# Fitting a minibinder to a bacterial HEPN domain

A tryptophan on one of the target's helices marks this binding site, with a phenylalanine about two turns farther along. The target is a bacterial Apea-like HEPN domain-containing protein, and the binder is a 67-residue minibinder with three helices. Nothing here has been made or tested in a laboratory: structures and outcomes alike are computed.

Target sequence: MEQVAKCKSLVAIFRDDKKMLDGPHAVGFDIEKDKAFHIDVEQCGIRKISITSDVDVSVFDLYALFSRIERLLMLFDGAFISLSEIQLSKSDTVDEKILHSCEEHFMKGRLSYFMSADFCNYSIEKMLGFDSIITADLYCKWENLLDELDVVHQMYLYSLSNSGMTVDIKCAFLIELAEPLVEIVKKHTNFYASLTPGARGTSLKNCLDALITKYGVDIFERELSNDYEKFLSALVNSRVRIMHIKREQKGVYFNGAESVLYALKMSLLYRRIMFEVLGIDEVNYRDNLKKCVSRLDKWNDTLDNFLIKLSK

Starting binder: GPRPLSPKEEARIFRALWRIMMAADASVEEQEEAIERTIEDMNLTPEDFIAFLKTMGRLSWAALAPD

Predicted complex (target, then binder):
């Protein structure tokens, strides 16, 4: 029975053909909840996450801690990195066969959660290294934030996944997150002053405007300086076209290439908001964020120039 | 009008455009030339390419998988 399976440590090993796992990098910290845990993250060609306790603990408690660390690293990396192996420590009280079964269960459950084993994410340039940023305090903030995000973070992870979901649907889902994100940000920051409370509450358009003008100026500078109202309307209409049963869509909405661009920019906005809520100083990721945005804006210029040429 | 593209052709164009977009060192002009080569190599008209840009949102990230 899974609830009786206990051991003292879990080690997760990541290998990646993309050579994203540079190094050496390392961080270690302790957390204390019901029990004390030590967490190590090491990286040099491979990544290794180790969770250790002085006492026997449920293998599910070890896996839950691992999962939360992995998701924090995914925010920093902007990509899924392939998990190769989970190793549970030997135990005096639990048969090794049972522990191996749990290891297999965790590997299979993870894949099922993120769709099929052939899933592949697109890669966004890494914004943060973990070794100077992750502390016990940051982890505790992240754990609390994940509990509040719940399904919101799952939708973000699906937007990164190699699921069968089309890019325009992923873009619409990322746009949709603006409403719950405003509520979550209000709990963790003095965000409320940037929204006008009203009898109707907050519309999607108002939520998008508030998030973009507060956290997305660097990401959406091109759109803010070039008919922002039209862009904001296009964001809303692109979600309405996908998410509602209305057959007729009027007004401006994103074409295919724009859906790709804005799925990527909305993903950057989500990550930026998470970093801000976690209290990560902007100086740590500002330059990398600028590089990501510059690449997307350059691509947009390239397509515009190319379309002008073709019109002749 | 624009010719219909097979799913394999659509995936090939999508991967090519993605690779061009993600190239850190390429200038706008170099990216334009890379798009032109892709169009030429696949025997596309400008109309075919514009039609693809309008509909590429219907593809999934799965189309980006390495060859």
């Amino acid at each position: 029975m899974e609830q009786v399976a206990k051991c003292k440590s879990l080690v997760a090993i990541f290998r990646d053909d993309k050579k994203m796992l540079d190094g050496p990098h390392a961080v270690g910290f302790d957390i204390e909840k019901d029990k004390a845990f030590h967490i190590d993250v090491e990286q040099c060609g491979i990544r290794k996450i180790s969770i250790t306790s002085d006492v026997d603990v449920s293998v599910f408690d070890l896996y839950a801690l691992f999962s939360r660390i992995e998701r924090l690293l995914m925010l920093f990396d902007g990509a899924f990195i392939s998990l190769s192996e989970i190793q549970l420590s030997k135990s005096d009280t639990v048969d090794e066969k049972i522990l191996h079964s749990c290891e297999e269960h965790f590997m299979k459950g993870r894949l099922s959660y993120f769709m099929s084993a052939d899933f592949c994410n697109y890669s966004i340039e890494k914004m943060l290294g973990f070794d100077s940023i992750i502390t016990a305090d940051l982890y505790c903030k992240w754990e609390n934030l994940l509990d509040e995000l719940d399904v919101v973070h799952q939708m973000y992870l699906y937007s990164l996944s190699n699921s069968g979901m089309t890019v325009d649907i992923k873009c619409a889902f990322l746009i949709e997150l603006a409403e719950p994100l405003v509520e979550i940000v209000k709990k963790h920051t003095n965000f409320y002053a940037s929204l006008t409370p009203g009898a109707r509450g907050t519309s999607l358009k108002n939520c998008l405007d508030a998030l973009i003008t507060k956290y997305g100026v660097d990401i959406f500078e091109r759109e803010l300086s070039n008919d922002y109202e039209k862009f904001l309307s296009a964001l809303v209409n692109s979600r309405v076209r996908i998410m509602h049963i209305k057959r007729e869509q009027k007004g401006v909405y994103f074409n295919g290439a724009e859906s790709v661009l804005y799925a990527l920019k909305m993903s950057l906005l989500y990550r930026r908001i998470m970093f801000e809520v976690l209290g990560i100083d902007e100086v740590n990721y500002r330059d990398n964020l600028k590089k990501c945005v510059s690449r997307l804006d350059k691509w947009n210029d390239t397509l515009d120039n190319f379309l002008i040429k073709l019109s002749k | 009008g624009p010719r219909p593209l097979s799913p394999k052709e659509e995936a090939r164009i999508f991967r090519a455009l993605w690779r061009i977009m993600m190239a850190a060192d390429a200038s706008v002009e170099e990216q334009e030339e890379a798009i032109e080569r892709t169009i030429e190599d696949m025997n596309l008209t400008p109309e075919d390419f514009i039609a693809f840009l309008k509909t590429m949102g219907r593809l999934s990230w799965a189309a980006l998988a390495p060859d």

Each trial mutates the baseline, meaning the best design so far.

## Trial 1: V28L and R58F

Q: Do V28L and R58F damage predicted binding to the target?

A: They do, severely, and the baseline stays. Binder V28, in helix 2, rests against target K298 and T302, while R58, in helix 3, lies near the like-charged target R241. Phenylalanine would remove that possible repulsion, but the variant cannot be placed reliably on the target, and neither mutation can be singled out.

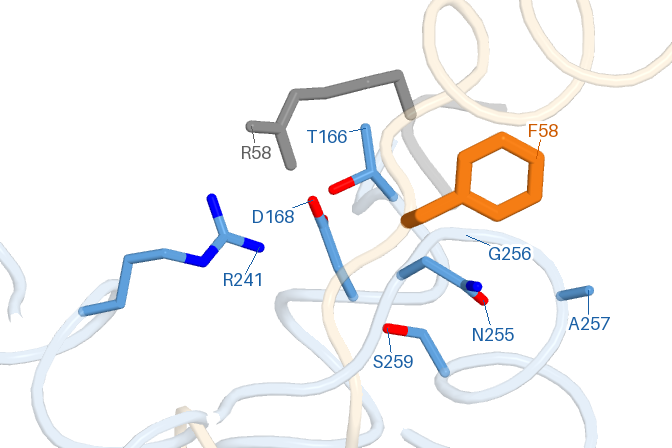
R58F overlaid on the earlier pose near target D168 and R241, with the old side chain gray, the new one orange and target residues blue. Throughout, dashed lines are the polar contacts of just the one model drawn; the text goes by what most predictions agree on, which may be fewer bonds.

## Trial 2: A24E and A65E

Q: Which direction does predicted binding move with A24E and A65E?

A: Upward, and both enter the baseline. In the binder's loops, A24 only grazes target R295 and K298, and A65 has no lasting contact. Now E24 forms a salt bridge with R295, and E65 hydrogen-bonds to target N162. The longer, charged side chains seem to reach partners that alanine cannot, though their separate contributions are unknown.

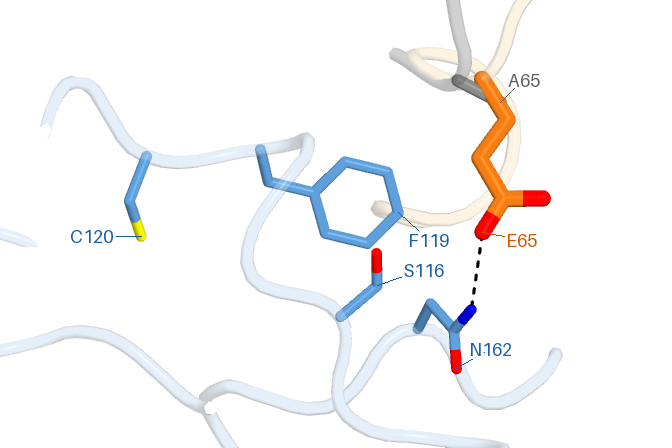
A65E with target F119, C120 and N162.

## Trial 3: L53A and L59G

Q: Is the variant with L53A and L59G predicted to be a stronger binder?

A: No, it is predicted to be far weaker, and is dropped. Binder L53, in helix 3, packs against target A257, L303 and L307 and makes backbone hydrogen bonds with G256 and A257. Alanine keeps only the L307 contact. In the following loop, G59 loses the backbone bond that L59 makes with target V167. Thinner packing and a floppier loop could both contribute.

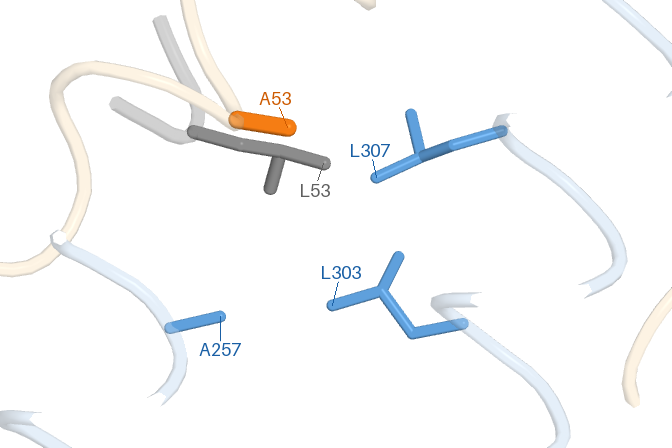
L53A with target A257, L303 and L307.

## Trial 4: E24S

Q: Does E24S impair modelled binding?

A: No, it is left about the same, and the baseline keeps E24. The salt bridge to target R295 disappears, and S24 makes a backbone hydrogen bond to target K298. Either the bridge adds little or the new bond makes up for it.

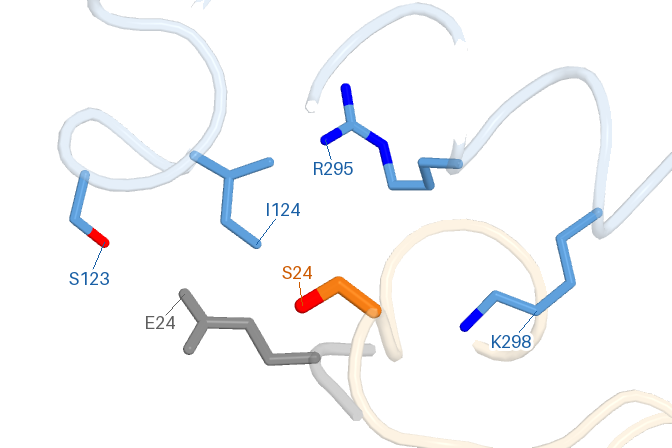
E24S with target R295 and K298.

## Trial 5: I20R and R58E

Q: Would you expect I20R and R58E to help the binder engage the target?

A: No, they should hinder it greatly, and neither is kept. Binder I20, in helix 1, lies against target W299, whereas arginine finds no stable partner. E58 removes the like-charge pairing with target R241 but only brushes T166 and D168. Lost hydrophobic contact may be costly, as may an acid beside D168.

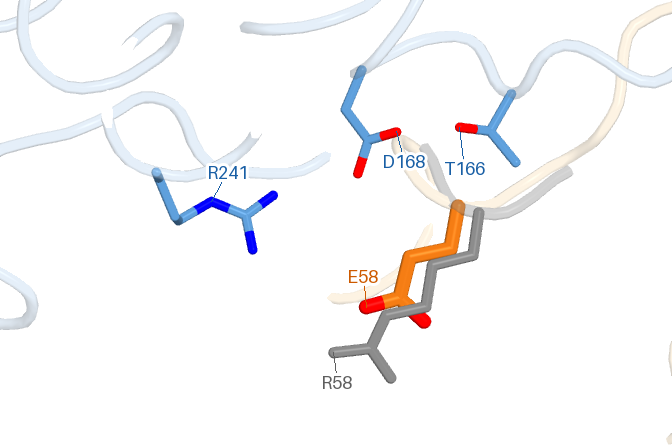
R58E with target T166, D168 and R241.

## Trial 6: L17F and E24L

Q: Do L17F and E24L damage computed binding?

A: They do, badly, so the baseline stands. Binder L17, in helix 1, packs against target W299, and E24 pairs with target R295. The variant has no trustworthy bound structure. Since serine is tolerated at 24, the lost salt bridge alone is an unlikely cause. Phenylalanine may crowd W299, or leucine may suit the charged surroundings poorly.

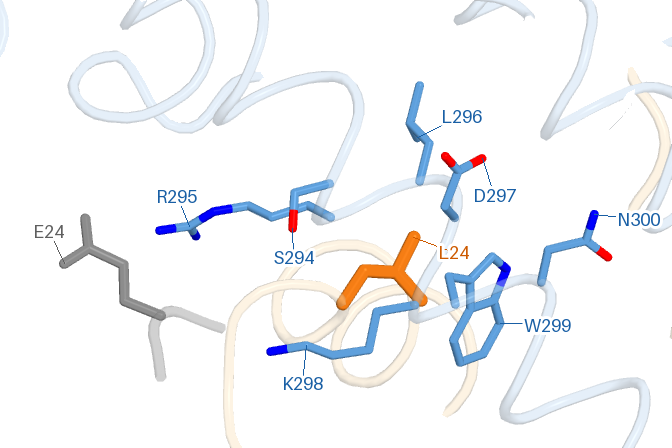
E24L overlaid on the earlier pose near target R295, K298 and W299.

## Trial 7: Q31M and W61R

Q: Which direction does predicted binding move with Q31M and W61R?

A: Sharply downward, and both are discarded. Binder Q31, in helix 2, hydrogen-bonds to target T302. W61, in the final loop, nestles among target F119, L160, V167, K170 and V260 and bonds to the backbone of S159. The variant's placement is uncertain, but methionine cannot reproduce glutamine's bond, and arginine would bring charge into a largely hydrophobic pocket.

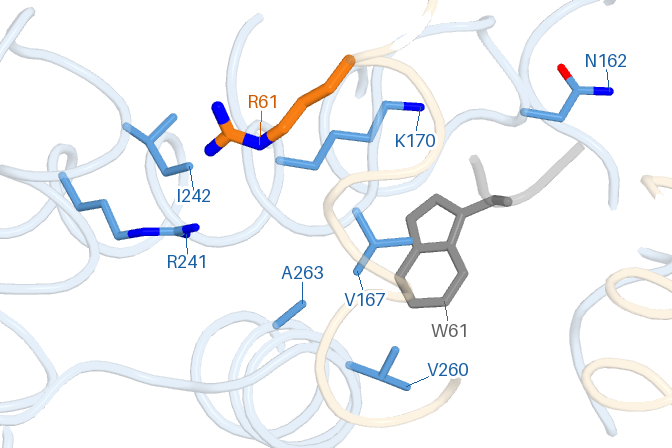
W61R overlaid on the earlier pose near target V167, K170 and V260.

## Trial 8: I39F and P46V

Q: Is the variant with I39F and P46V a stronger binder in the prediction?

A: No, it is predicted to be much weaker, leaving the baseline unchanged. Binder I39, in helix 2, touches target F306, and P46, early in helix 3, touches target L310. No dependable complex emerges. Both replacements are hydrophobic, so shape or the binder's own fold may be the issue.

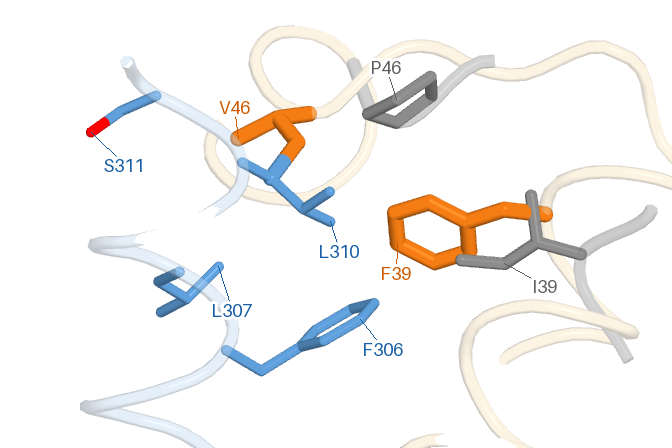
I39F and P46V with target F306, L307 and L310.

## Trial 9: I20F and A23E

Q: Do I20F and A23E impair predicted binding?

A: Yes, it is impaired, and neither is carried forward. Binder F20 fails to hold the contact that I20 makes with target W299. At loop position 23, glutamate merely skims target R295, as alanine does. Arginine at 20 also loses W299, suggesting that isoleucine fits particularly well, though neither replacement is tried alone.

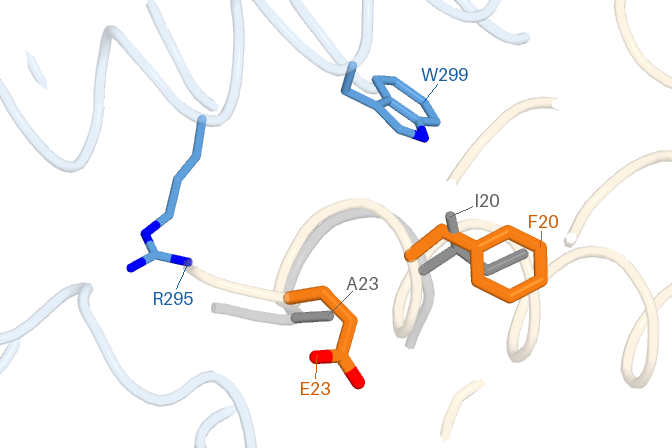
I20F and A23E with target R295 and W299.

## Trial 10: F49Y

Q: Would you expect F49Y to help the binder engage the target?

A: No, it should hinder engagement considerably, so F49 stays. This helix 3 residue packs against target F306 with either ring. Elsewhere, binder L53 loses its packing on target A257 and E32 its hydrogen bond to N305, while helix 1 gains contacts with target F119 and L296. The added hydroxyl may nudge the binder's helices, but the local contact does not explain the drop.

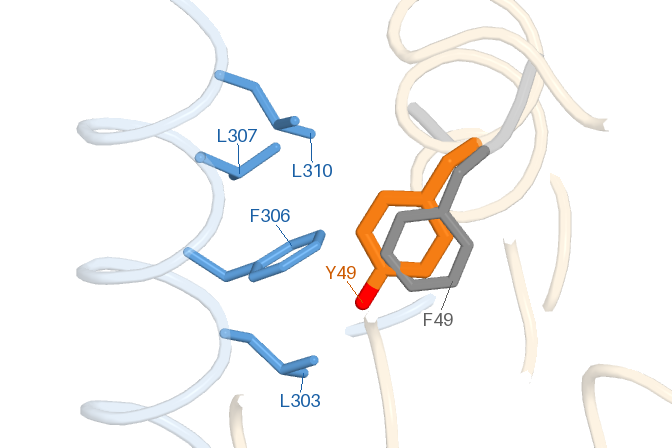
F49Y with target L303, F306, L307 and L310.

## Trial 11: G57Y

Q: Does G57Y damage modelled binding?

A: It does, heavily, and the baseline keeps glycine. Binder G57, near the end of helix 3, makes backbone hydrogen bonds with target V167 and D168. With tyrosine, no reliable binding position is found. Such a close approach probably needs glycine's small size or its freedom of backbone angles.

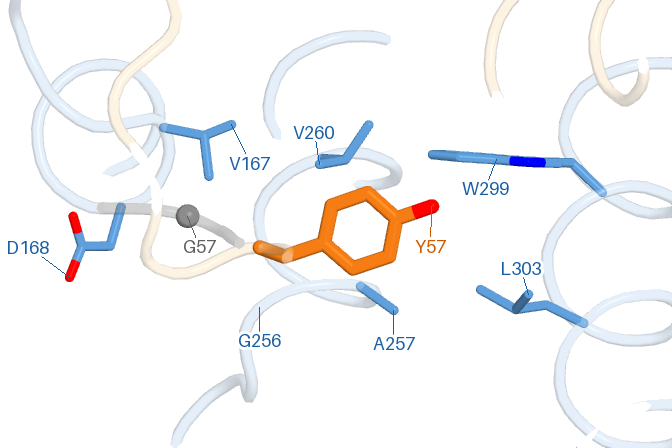
G57Y with target V167, D168, G256 and A257.

## Trial 12: I39L and G57L

Q: Which direction does computed binding move with I39L and G57L?

A: Steeply downward, so neither is adopted. The mutations alter the binder's contact with target F306 and its backbone link to V167 and D168, and the resulting complex is uncertain. Given the G57Y result, losing glycine could be enough, which leaves the effect of I39L unknown.

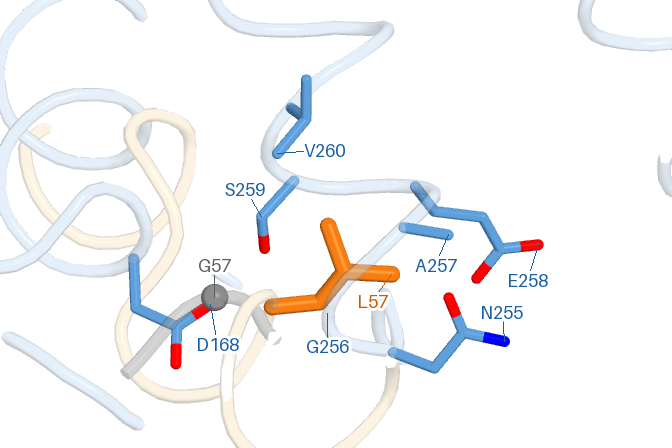
G57L overlaid on the earlier pose near target D168, G256 and A257.

## Trial 13: F49L

Q: Is the F49L variant predicted to be a stronger binder?

A: No, it is predicted to be far weaker, and F49 remains. Leucine still touches target F306. Binder W61 gains contact with target N162, and E32 again loses its bond to N305, but these shifts offer no clear explanation. With tyrosine also disfavored, the position seems to need both phenylalanine's size and its nonpolar ring.

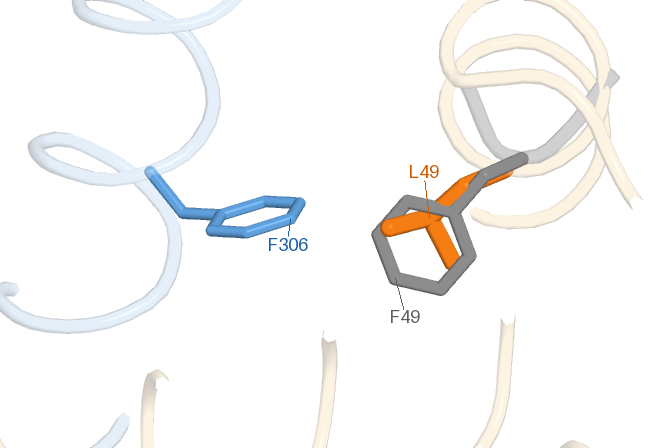
F49L with target F306.

## Trial 14: E32M

Q: Does E32M impair predicted binding?

A: No, it improves it, and M32 joins the baseline. Binder E32, in helix 2, hydrogen-bonds to target N305. Methionine gives up that bond and lies against N305, F306 and K309. Its flexible, nonpolar chain plausibly covers the edge of the aromatic ring and the lysine's hydrocarbon stem. This also suggests that losing the N305 bond does not by itself explain the earlier declines.

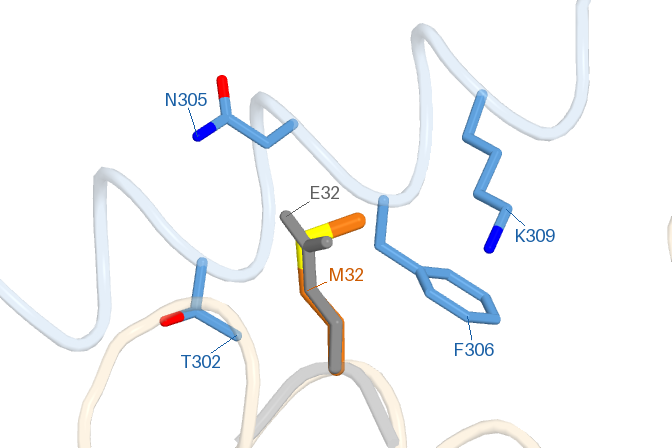
E32M with target T302, N305, F306 and K309.

## The resulting design

The best design overall carries A24E, E32M and A65E. It is predicted to bind far better than the starting binder, with a confidently modelled interface.

Final binder: GPRPLSPKEEARIFRALWRIMMAEDASVEEQMEAIERTIEDMNLTPEDFIAFLKTMGRLSWAALEPD

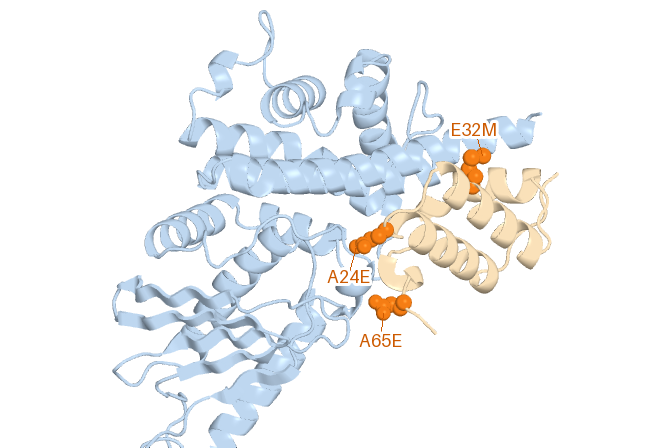
The final complex, with the target pale blue, the binder pale orange and the side chains that differ from the start as orange spheres.

## What the target wants

The predictions favor closely fitted hydrophobic side chains along the target's helical face. Binder L17, I20, M21 and I35 cover W299, while M32, I35, I39 and F49 surround F306, and L53 reaches A257 and L307. Single mutations specifically support methionine at 32 and phenylalanine at 49.

They also favor glycine at 57, within a binder stretch that bonds backbone to backbone with target G256, A257, V167 and D168. W61 occupies the neighboring hydrophobic pocket. At the edges, polar side chains suit the models: glutamate or serine at 24, and glutamate at 65 facing target N162. R58 pairs with target D168 in the final model despite the nearby R241.

The predictions argue against bulk at 57 and against tyrosine or leucine at 49. Paired mutations give less certain warnings against aromatic rings at 17, 20 and 39, arginine at 20 or 61, and trimming L53 or L59.